Target, glutaredoxin-C13 from Arabidopsis thaliana: MDKVMRMSSEKGVVIFTKSSCCLCYAVQILFRDLRVQPTIHEIDNDPDCREIEKALLRLGCSTAVPAVFVGGKLVGSTNEVMSLHLSGSLVPLIKPYQSILY

Starting antibody Fv, numbered sequentially along each chain: VH: EVQLVESGGGLVKPGGSLKLSCAASGFTFSDYWMSWVRQTPEKRLELVAHIEFDDSNKYYPDTVKGRFTISRDNAKNTLYLQMSSLKSEDTAMYYCTRTQGYLNAMSYWGQGTTLTVSS VL: DIVMTQSHKFMSTSVGDRVSITCKASQDIHIWVAWYQQRPGQSPKLLIYSLIIRHTGVPDRFTGSGSGTDFTFTISSVQAEDLAVYYCQQAGSSLLTFGGGTKLEIK

Modelled complex:
């Protein structure tokens, strides 16, 4: 639990992923298209993978991955992130962390 | 079925003490953050205490800090609120609530127990 | 502390109408707002959290919107059972605070 809290409290957008997860890839592409470089924690290589998954579910994720945190607060998994994006609410949330690129 | 049942409310004189209990059932108690929220006679809702998965991390507003102590016994599926130095402003219905992790929203509420602080 | 203000204490509506309840935060809380319903004689019930996300079992007619400091809770087609007080709550800081409530009356 403490490990997940430290990992999720990093600045900006933090995404917990697994390499075999198609929805994790889709969420990563979304943030990169929105000009954010998320911190990716790919948990399948972590010796604590199972405990990280349990912690993410206890924190309120609907699935253990993808789990998306913005500014240290849990946003949710794929469905929650996509719902916020489609409603126009995701961009204002992540704006402080966007790269200024032209 | 998720159930939260508060008990221990009553009439207390100013400066007195009282301990509230909340019995939880229908879910894995240790997997959830818990809070006490009170509703004043004016129907205003106020957080009075918040506790994470165990007794390590507790949070209080300034209005009750130093007077109220939240605790939990995960083996007994029970949440507690120890109140001391009670004031008339503490008169309210006290709800036990279940919080889902970092979402900081109270997903389930008990039926409440009433505290009256009066001379 | 973040103050949550619901400017209308009372609103009157009819079954089938669309109604919106507003809530203003004293500082930017981004998307971190929740909405609760309290029916007469009952405990509060969570409807919406994280601005737009409906809690399990909450009907589609309940929606949330807004951002920053200005938030709106909407019932798209009011039902008779929607007679209740509605509270907003900020989760932008660790010390959660609630709006004063808006009582919805059904004709």
């Amino acid at each position: 639990m403490d490990k997940v809290m430290r990992m999720s409290s990093e600045k900006g957008v933090v995404i917990f992923t697994k390499s075999s997860c198609c929805l994790c890839y889709a969420v990563q592409i979304l943030f990169r298209d929105l000009r954010v470089q998320p911190t990716i924690h790919e948990i399948d290589n972590d010796p604590d993978c199972r405990e990280i998954e349990k912690a993410l579910l206890r924190l309120g994720c609907s699935t253990a991955v993808p789990a998306v945190f913005v500014g240290g607060k849990l946003v949710g998994s794929t469905n929650e992130v996509m719902s916020l994006h489609l409603s126009g609410s995701l961009v204002p949330l992540i704006k402080p962390y966007q790269s200024i690129l032209y | 079925e998720v159930q939260l049942v508060e008990s221990g409310g009553g009439l207390v004189k100013p400066g007195g003490s009282l301990k509230l209990s909340c019995a939880a059932s229908g879910f894995t108690f240790s997997d959830y953050w818990m809070s006490w929220v009170r509703q004043t006679p004016e129907k205003r809702l106020e957080l009075v205490a918040h506790i994470e998965f165990d007794d390590s991390n507790k949070y209080y507003p300034d209005t009750v800090k130093g007077r109220f102590t939240i605790s939990r016994d995960n083996a007994k599926n029970t949440l507690y609120l120890q109140m001391s130095s009670l004031k008339s402003e503490d008169t309210a219905m006290y709800y036990c609530t279940r919080t889902q992790g970092y979402l900081n929203a109270m997903s389930y509420w008990g039926q409440g127990t009433t505290l009256t602080v009066s001379s | 502390d973040i103050v949550m203000t619901q400017s209308h204490k009372f609103m009157s509506t009819s079954v089938g109408d669309r109604v919106s309840i507003t809530c203003k935060a004293s500082q930017d809380i981004h998307i971190w707002v929740a909405w609760y319903q309290q029916r007469p004689g009952q405990s509060p019930k969570l409807l919406i959290y994280s601005l737009i996300i409906r809690h399990t079992g909450v009907p589609d007619r309940f929606t949330g919107s807004g951002s920053g400091t200005d938030f709106t809770f909407t019932i798209s087609s009011v039902q008779a059972e929607d007679l209740a007080v509605y509270y907003c709550q900020q989760a932008g800081s660790s010390l959660l605070t609630f709006g004063g409530g808006t009582k919805l009356e059904i004709k």

All structures and binding outcomes here are computed predictions, not measurements.

## Candidate 1

Light-chain Ile31, in CDR-L1, rests against target Leu84 and Leu93. How does leucine in its place change predicted binding relative to the reference, the best design so far?

Result: It erodes binding, and the model finds no reliable pose. Both side chains are hydrophobic, so isoleucine's shape probably matters. The starting design remains the reference.

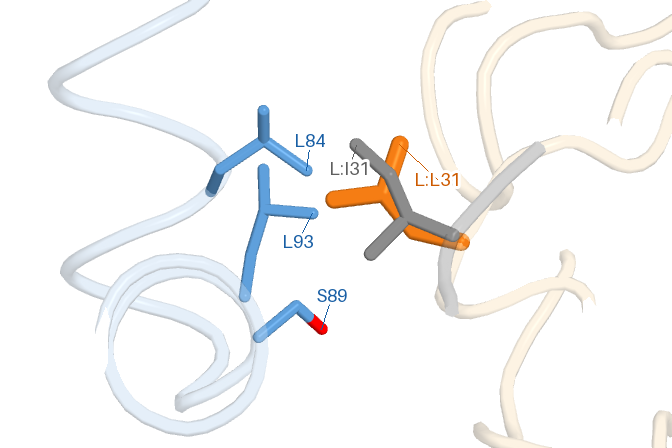
Leucine in place of light-chain Ile31 near target Leu84, Ser89 and Leu93, with the old side chain gray, the new orange and the target blue. Only one of the repeated predictions is pictured each time, with dashes for its possible hydrogen bonds; the description keeps to bonds found in a majority of the models.

## Candidate 2

Heavy-chain Asn104, in CDR-H3, only grazes target Lys73. Does tyrosine in its place reduce predicted binding?

Result: No, binding holds about level. The ring also just brushes Lys73, so its bulk seems to add little. The reference stands.

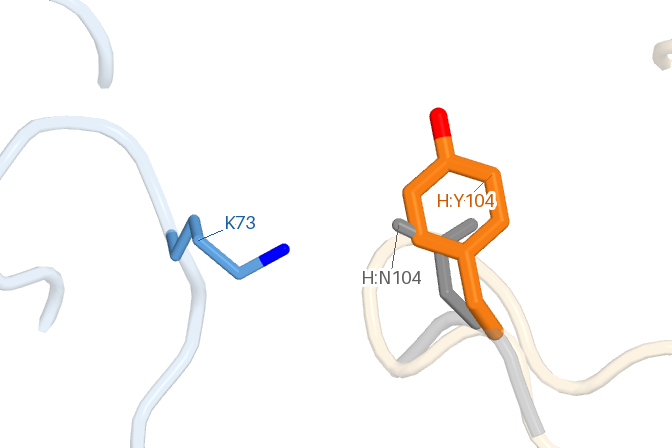
Tyrosine in place of heavy-chain Asn104, near target Lys73.

## Candidate 3

Heavy-chain Phe53, in CDR-H2, covers target Met1, Arg58 and Leu59, while heavy-chain Gly101, in CDR-H3, skims Arg58 and Leu59. Does alanine in place of both compromise predicted recognition?

Result: Yes, recognition suffers and the pose becomes uncertain. Losing the ring, crowding the glycine site, or both could be responsible. Neither mutation is kept.

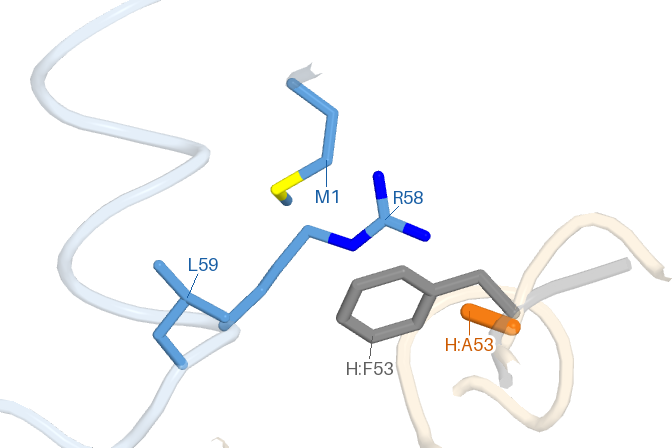
Alanine in place of heavy-chain Phe53, overlaid on the earlier pose, with target Met1, Arg58 and Leu59.

## Candidate 4

Is arginine in place of heavy-chain Gly101, which lightly touches target Arg58 and Leu59, predicted to improve on the reference?

Result: No, it is a step backward, with no dependable pose, and is dropped. As alanine here also came with a decline, the loop may need glycine's small size or flexibility.

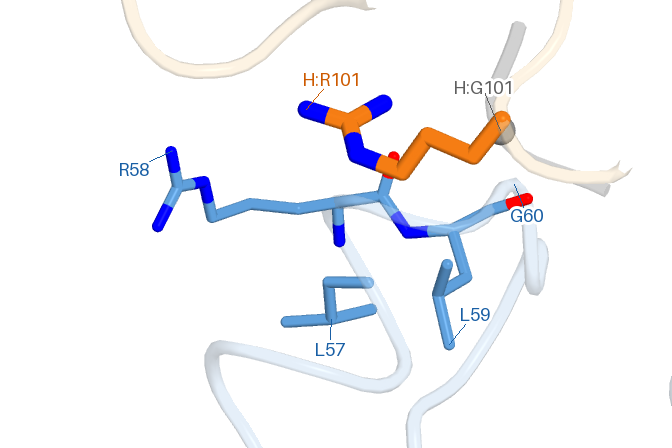
Arginine in place of heavy-chain Gly101, overlaid on the earlier pose, with target Leu57, Arg58, Leu59 and Gly60.

## Candidate 5

Light-chain Ile52, in CDR-L2, lies against target Ser83 and Leu84. Should threonine in its place go into affinity maturation?

Result: No; it is predicted to undermine binding, and the model cannot place the antibody reliably. A smaller, polar side chain probably covers Leu84 less well.

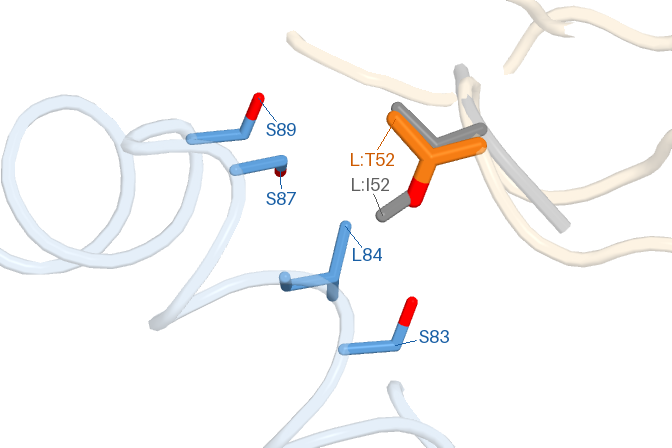
Threonine in place of light-chain Ile52, near target Ser83, Leu84, Ser87 and Ser89.

## Candidate 6

Heavy-chain Tyr102, in CDR-H3, contacts target Met5, Leu59, Phe69 and Leu74, and shares a backbone-to-backbone hydrogen bond with Leu59. Would glutamine in its place be worth keeping?

Result: Yes, predicted binding improves greatly, and this becomes the reference. Glutamine gives up Met5 and Phe69 but retains the Leu59 bond and the packing on Leu59 and Leu74. Its backbone now hydrogen-bonds to target Lys73, and its side chain to the Leu74 backbone. The slim amide likely satisfies a polar group that the ring could not.

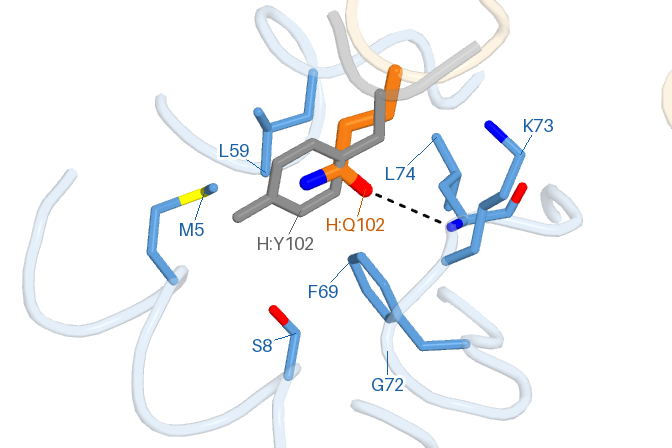
Glutamine in place of heavy-chain Tyr102, near target Met5, Leu59, Phe69, Lys73 and Leu74.

## Candidate 7

How does leucine in place of light-chain Ile52, which sits on target Ser83 and Leu84, change predicted binding?

Result: It leaves binding much as it is. Leucine preserves both contacts, and heavy-chain Leu103 picks up target Gly60. Either hydrophobic isomer seems to serve, and isoleucine stays.

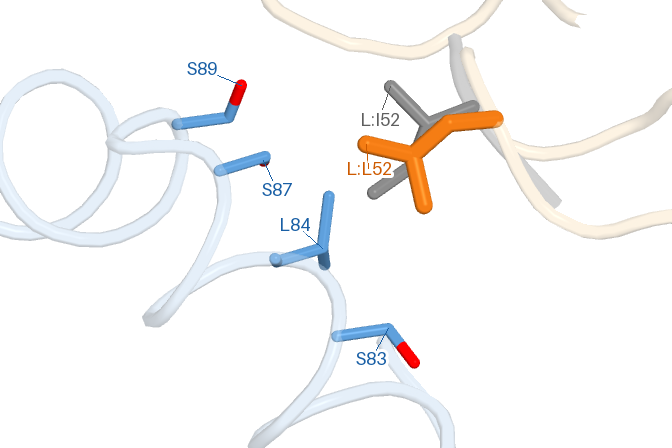
Leucine in place of light-chain Ile52, near target Ser83, Leu84, Ser87 and Ser89.

## Candidate 8

With heavy-chain Gln102 present, does threonine in place of light-chain Ile52, the partner of target Ser83 and Leu84, reduce predicted binding?

Result: Yes, it reduces it and is set aside. Threonine hydrogen-bonds to Ser83 but loses the packing on both residues. The bond apparently cannot repay the lost hydrophobic cover.

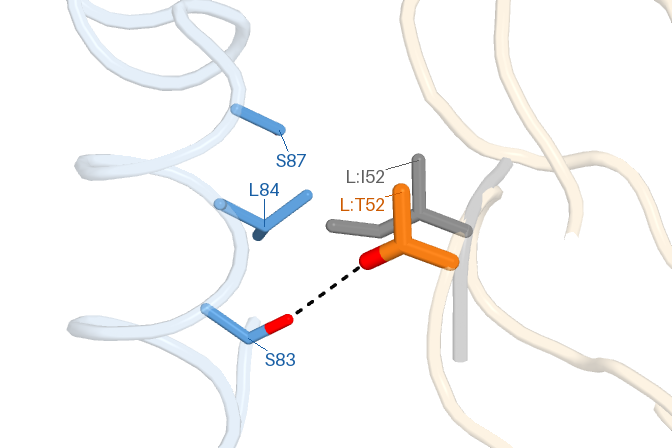
Threonine in place of light-chain Ile52, near target Ser83, Leu84 and Ser87.

## Candidate 9

Aspartate comes in place of heavy-chain Asn104, which brushes target Lys73, and lysine in place of light-chain Tyr49, a framework residue grazing target Glu80. Does the pair compromise predicted recognition?

Result: Yes, recognition weakens, so neither is kept. The pose shifts and neither new charge forms a salt bridge: aspartate has no stable contact, and lysine hydrogen-bonds to the target's Leu59 backbone. Heavy-chain Ser30, Asp31 and Phe53 lose contacts with target Arg58, which may outweigh new ones made by Phe53 and heavy-chain Gln100. The mutations' effects cannot be separated.

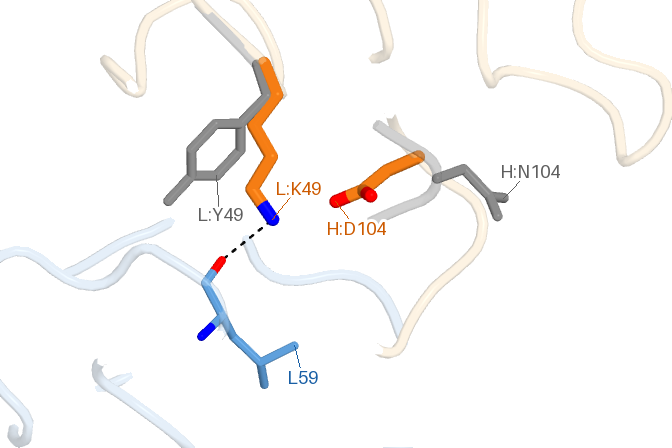
Lysine in place of light-chain Tyr49 and aspartate in place of heavy-chain Asn104, with target Leu59 and the old binder overlaid on the new pose.

## Candidate 10

Light-chain Leu51, in CDR-L2, makes only slight contact with target Ser89. Is tyrosine in its place predicted to improve on the reference?

Result: No, it is a large step backward, with no trustworthy pose. The light original contact does not explain this, though the ring may lack room. Leucine stays.

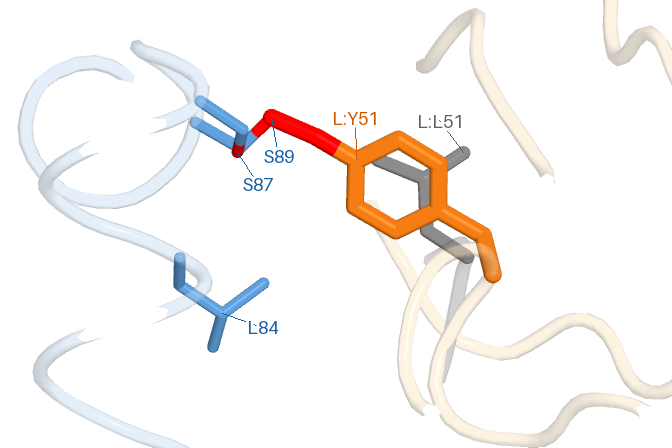
Tyrosine in place of light-chain Leu51, near target Leu84, Ser87 and Ser89.

## Candidate 11

Light-chain Ile53, in CDR-L2, leans on target Glu80. Should phenylalanine in its place go into affinity maturation?

Result: Yes; it is predicted to boost binding and becomes the reference. The ring keeps Glu80 and reaches target Ser83 and Leu84, probably burying more of that helix. Heavy-chain Gln100 and Leu103 also settle on target Gly60, with Leu103 leaving target Leu74.

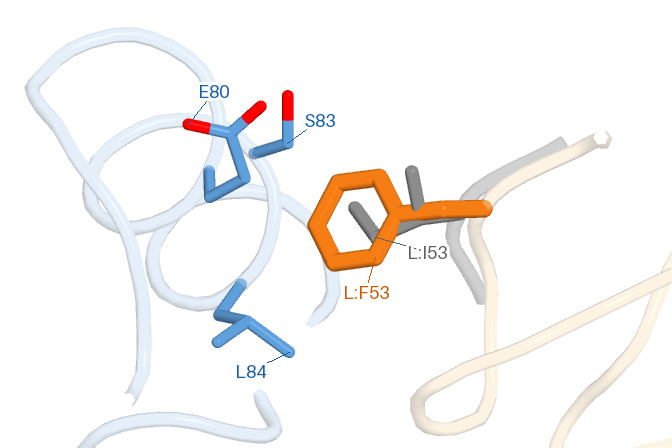
Phenylalanine in place of light-chain Ile53, near target Glu80, Ser83 and Leu84.

## Candidate 12

Heavy-chain Leu103, in CDR-H3, now rests on target Gly60. Would valine in its place be worth keeping?

Result: No, predicted binding declines. Valine merely grazes target Leu74, while heavy-chain Gln100 loses Gly60 and Gln102 loses its bond to the Leu74 backbone. Leucine's longer reach may help seat the loop.

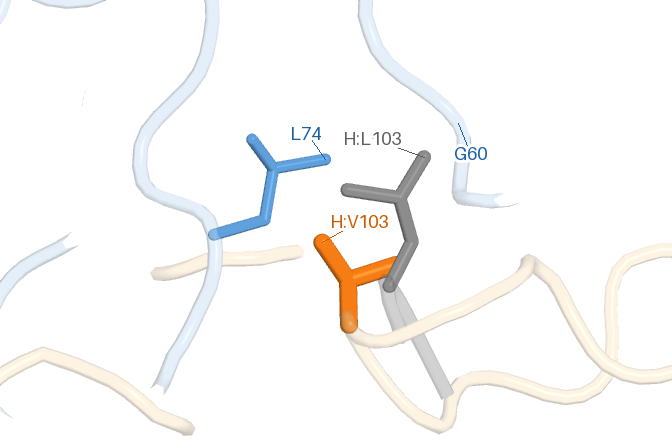
Valine in place of heavy-chain Leu103, near target Gly60 and Leu74.

## Candidate 13

Tryptophan comes in place of heavy-chain Phe53, now touching target Met1 and Arg58, and tyrosine in place of light-chain Gly92, a CDR-L3 residue skimming target Lys73. How does the pair change predicted binding?

Result: It boosts binding, and both mutations enter the reference. Tryptophan adds target Leu59, while tyrosine lies against Lys73 and hydrogen-bonds to it through its own backbone. Light-chain Trp32 trades packing on target Leu74 and Val75 for contact with Leu93 and a bond to the Leu74 backbone. Broader aromatic cover probably helps, but neither mutation can be credited alone.

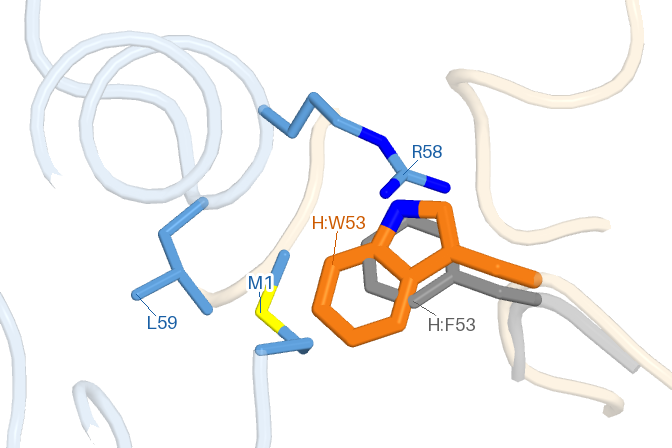
Tryptophan in place of heavy-chain Phe53, near target Met1, Arg58 and Leu59.

## Candidate 14

Heavy-chain Ser30, in CDR-H1, hydrogen-bonds through its backbone to target Arg58. Does arginine in its place reduce predicted binding?

Result: No, binding is about the same. The bond persists, presumably because it needs no particular side chain. Serine stays.

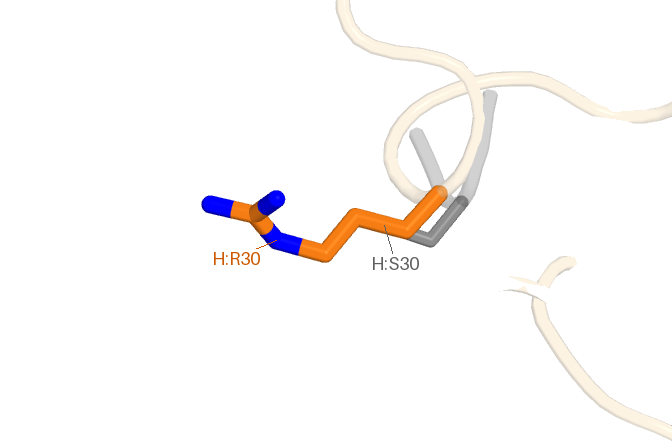
Arginine in place of heavy-chain Ser30, with no target residue close enough to draw.

## Candidate 15

In the updated reference, heavy-chain Leu103 still contacts target Gly60. Does valine in its place compromise predicted recognition?

Result: Yes, it does, and leucine stays. Valine only brushes target Leu59, and light-chain Trp32 returns to packing on target Leu74 and Val75, losing Leu93 and its hydrogen bond. In both backgrounds, the shorter side chain seems to cost Gly60 contact and unsettle a bond to the Leu74 backbone.

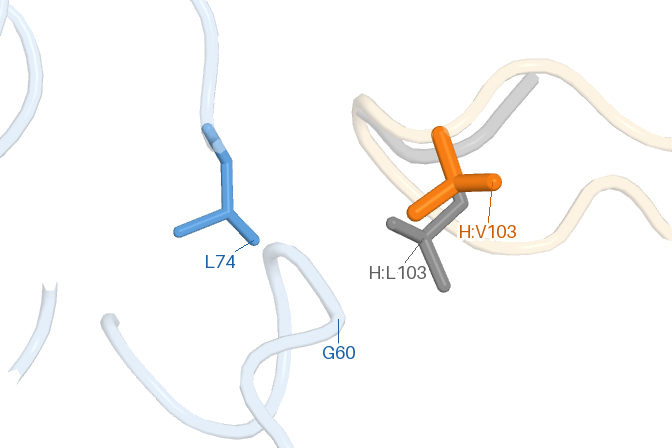
Valine in place of heavy-chain Leu103, near target Gly60 and Leu74.

## Candidate 16

Heavy-chain Trp53 covers target Met1, Arg58 and Leu59, and heavy-chain Gln102 packs against and hydrogen-bonds to target Leu59 and Leu74. Is phenylalanine in place of both predicted to improve on the reference?

Result: No, it is a step backward, and neither is kept. Phe53 touches the same residues as tryptophan. Phe102 retains the packing and the Leu59 bond and adds target Met5 and Phe69, but cannot bond to the Leu74 backbone. That loss would fit glutamine's advantage over tyrosine, though position 53 may also contribute.

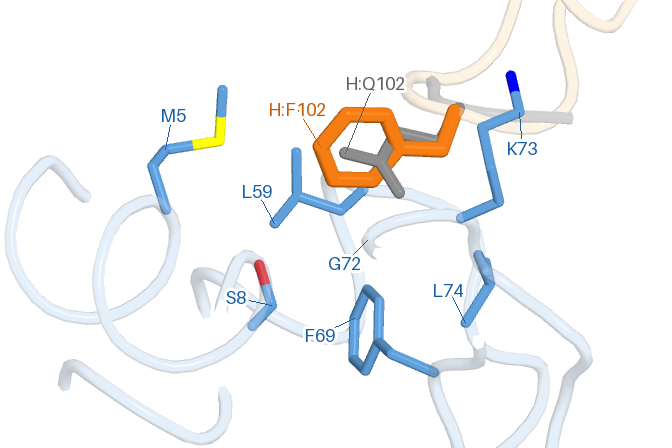
Phenylalanine in place of heavy-chain Gln102, near target Met5, Leu59, Phe69 and Leu74.

## What the predictions favor

Candidate 13 is the best design, predicted to bind far better than the start, with a confidently modelled interface. It carries heavy-chain Trp53 and Gln102 and light-chain Phe53 and Tyr92.

Its sequence: VH: EVQLVESGGGLVKPGGSLKLSCAASGFTFSDYWMSWVRQTPEKRLELVAHIEWDDSNKYYPDTVKGRFTISRDNAKNTLYLQMSSLKSEDTAMYYCTRTQGQLNAMSYWGQGTTLTVSS VL: DIVMTQSHKFMSTSVGDRVSITCKASQDIHIWVAWYQQRPGQSPKLLIYSLIFRHTGVPDRFTGSGSGTDFTFTISSVQAEDLAVYYCQQAYSSLLTFGGGTKLEIK

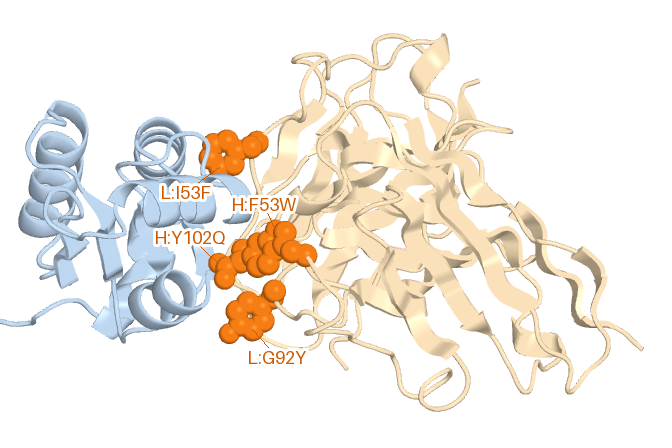
The whole final complex, with the target pale blue, the binder pale orange and the side chains that differ from the start as orange spheres.

Around target Leu59, Gly60 and Leu74, the predictions favor glutamine at heavy-chain 102 to hydrogen-bond with the target's backbone, flanked by Gly101 and Leu103. Target Arg58 is held by the heavy-chain Ser30 backbone, a salt bridge from heavy-chain Asp31 and an aromatic ring at heavy-chain 53. Target Lys73 lies against light-chain Trp32 and Tyr92, though Tyr92 is tested only alongside heavy-chain Trp53.

The helical surface around target Leu84 and Leu93 favors hydrophobic light-chain residues: isoleucine at 31, isoleucine or leucine at 52, and phenylalanine at 53.

The predictions argue against leucine at light-chain 31, tyrosine at 51, threonine at 52, and Lys49 paired with heavy-chain Asp104. In the heavy chain, they disfavor enlarging Gly101, shortening Leu103 or returning a ring to 102.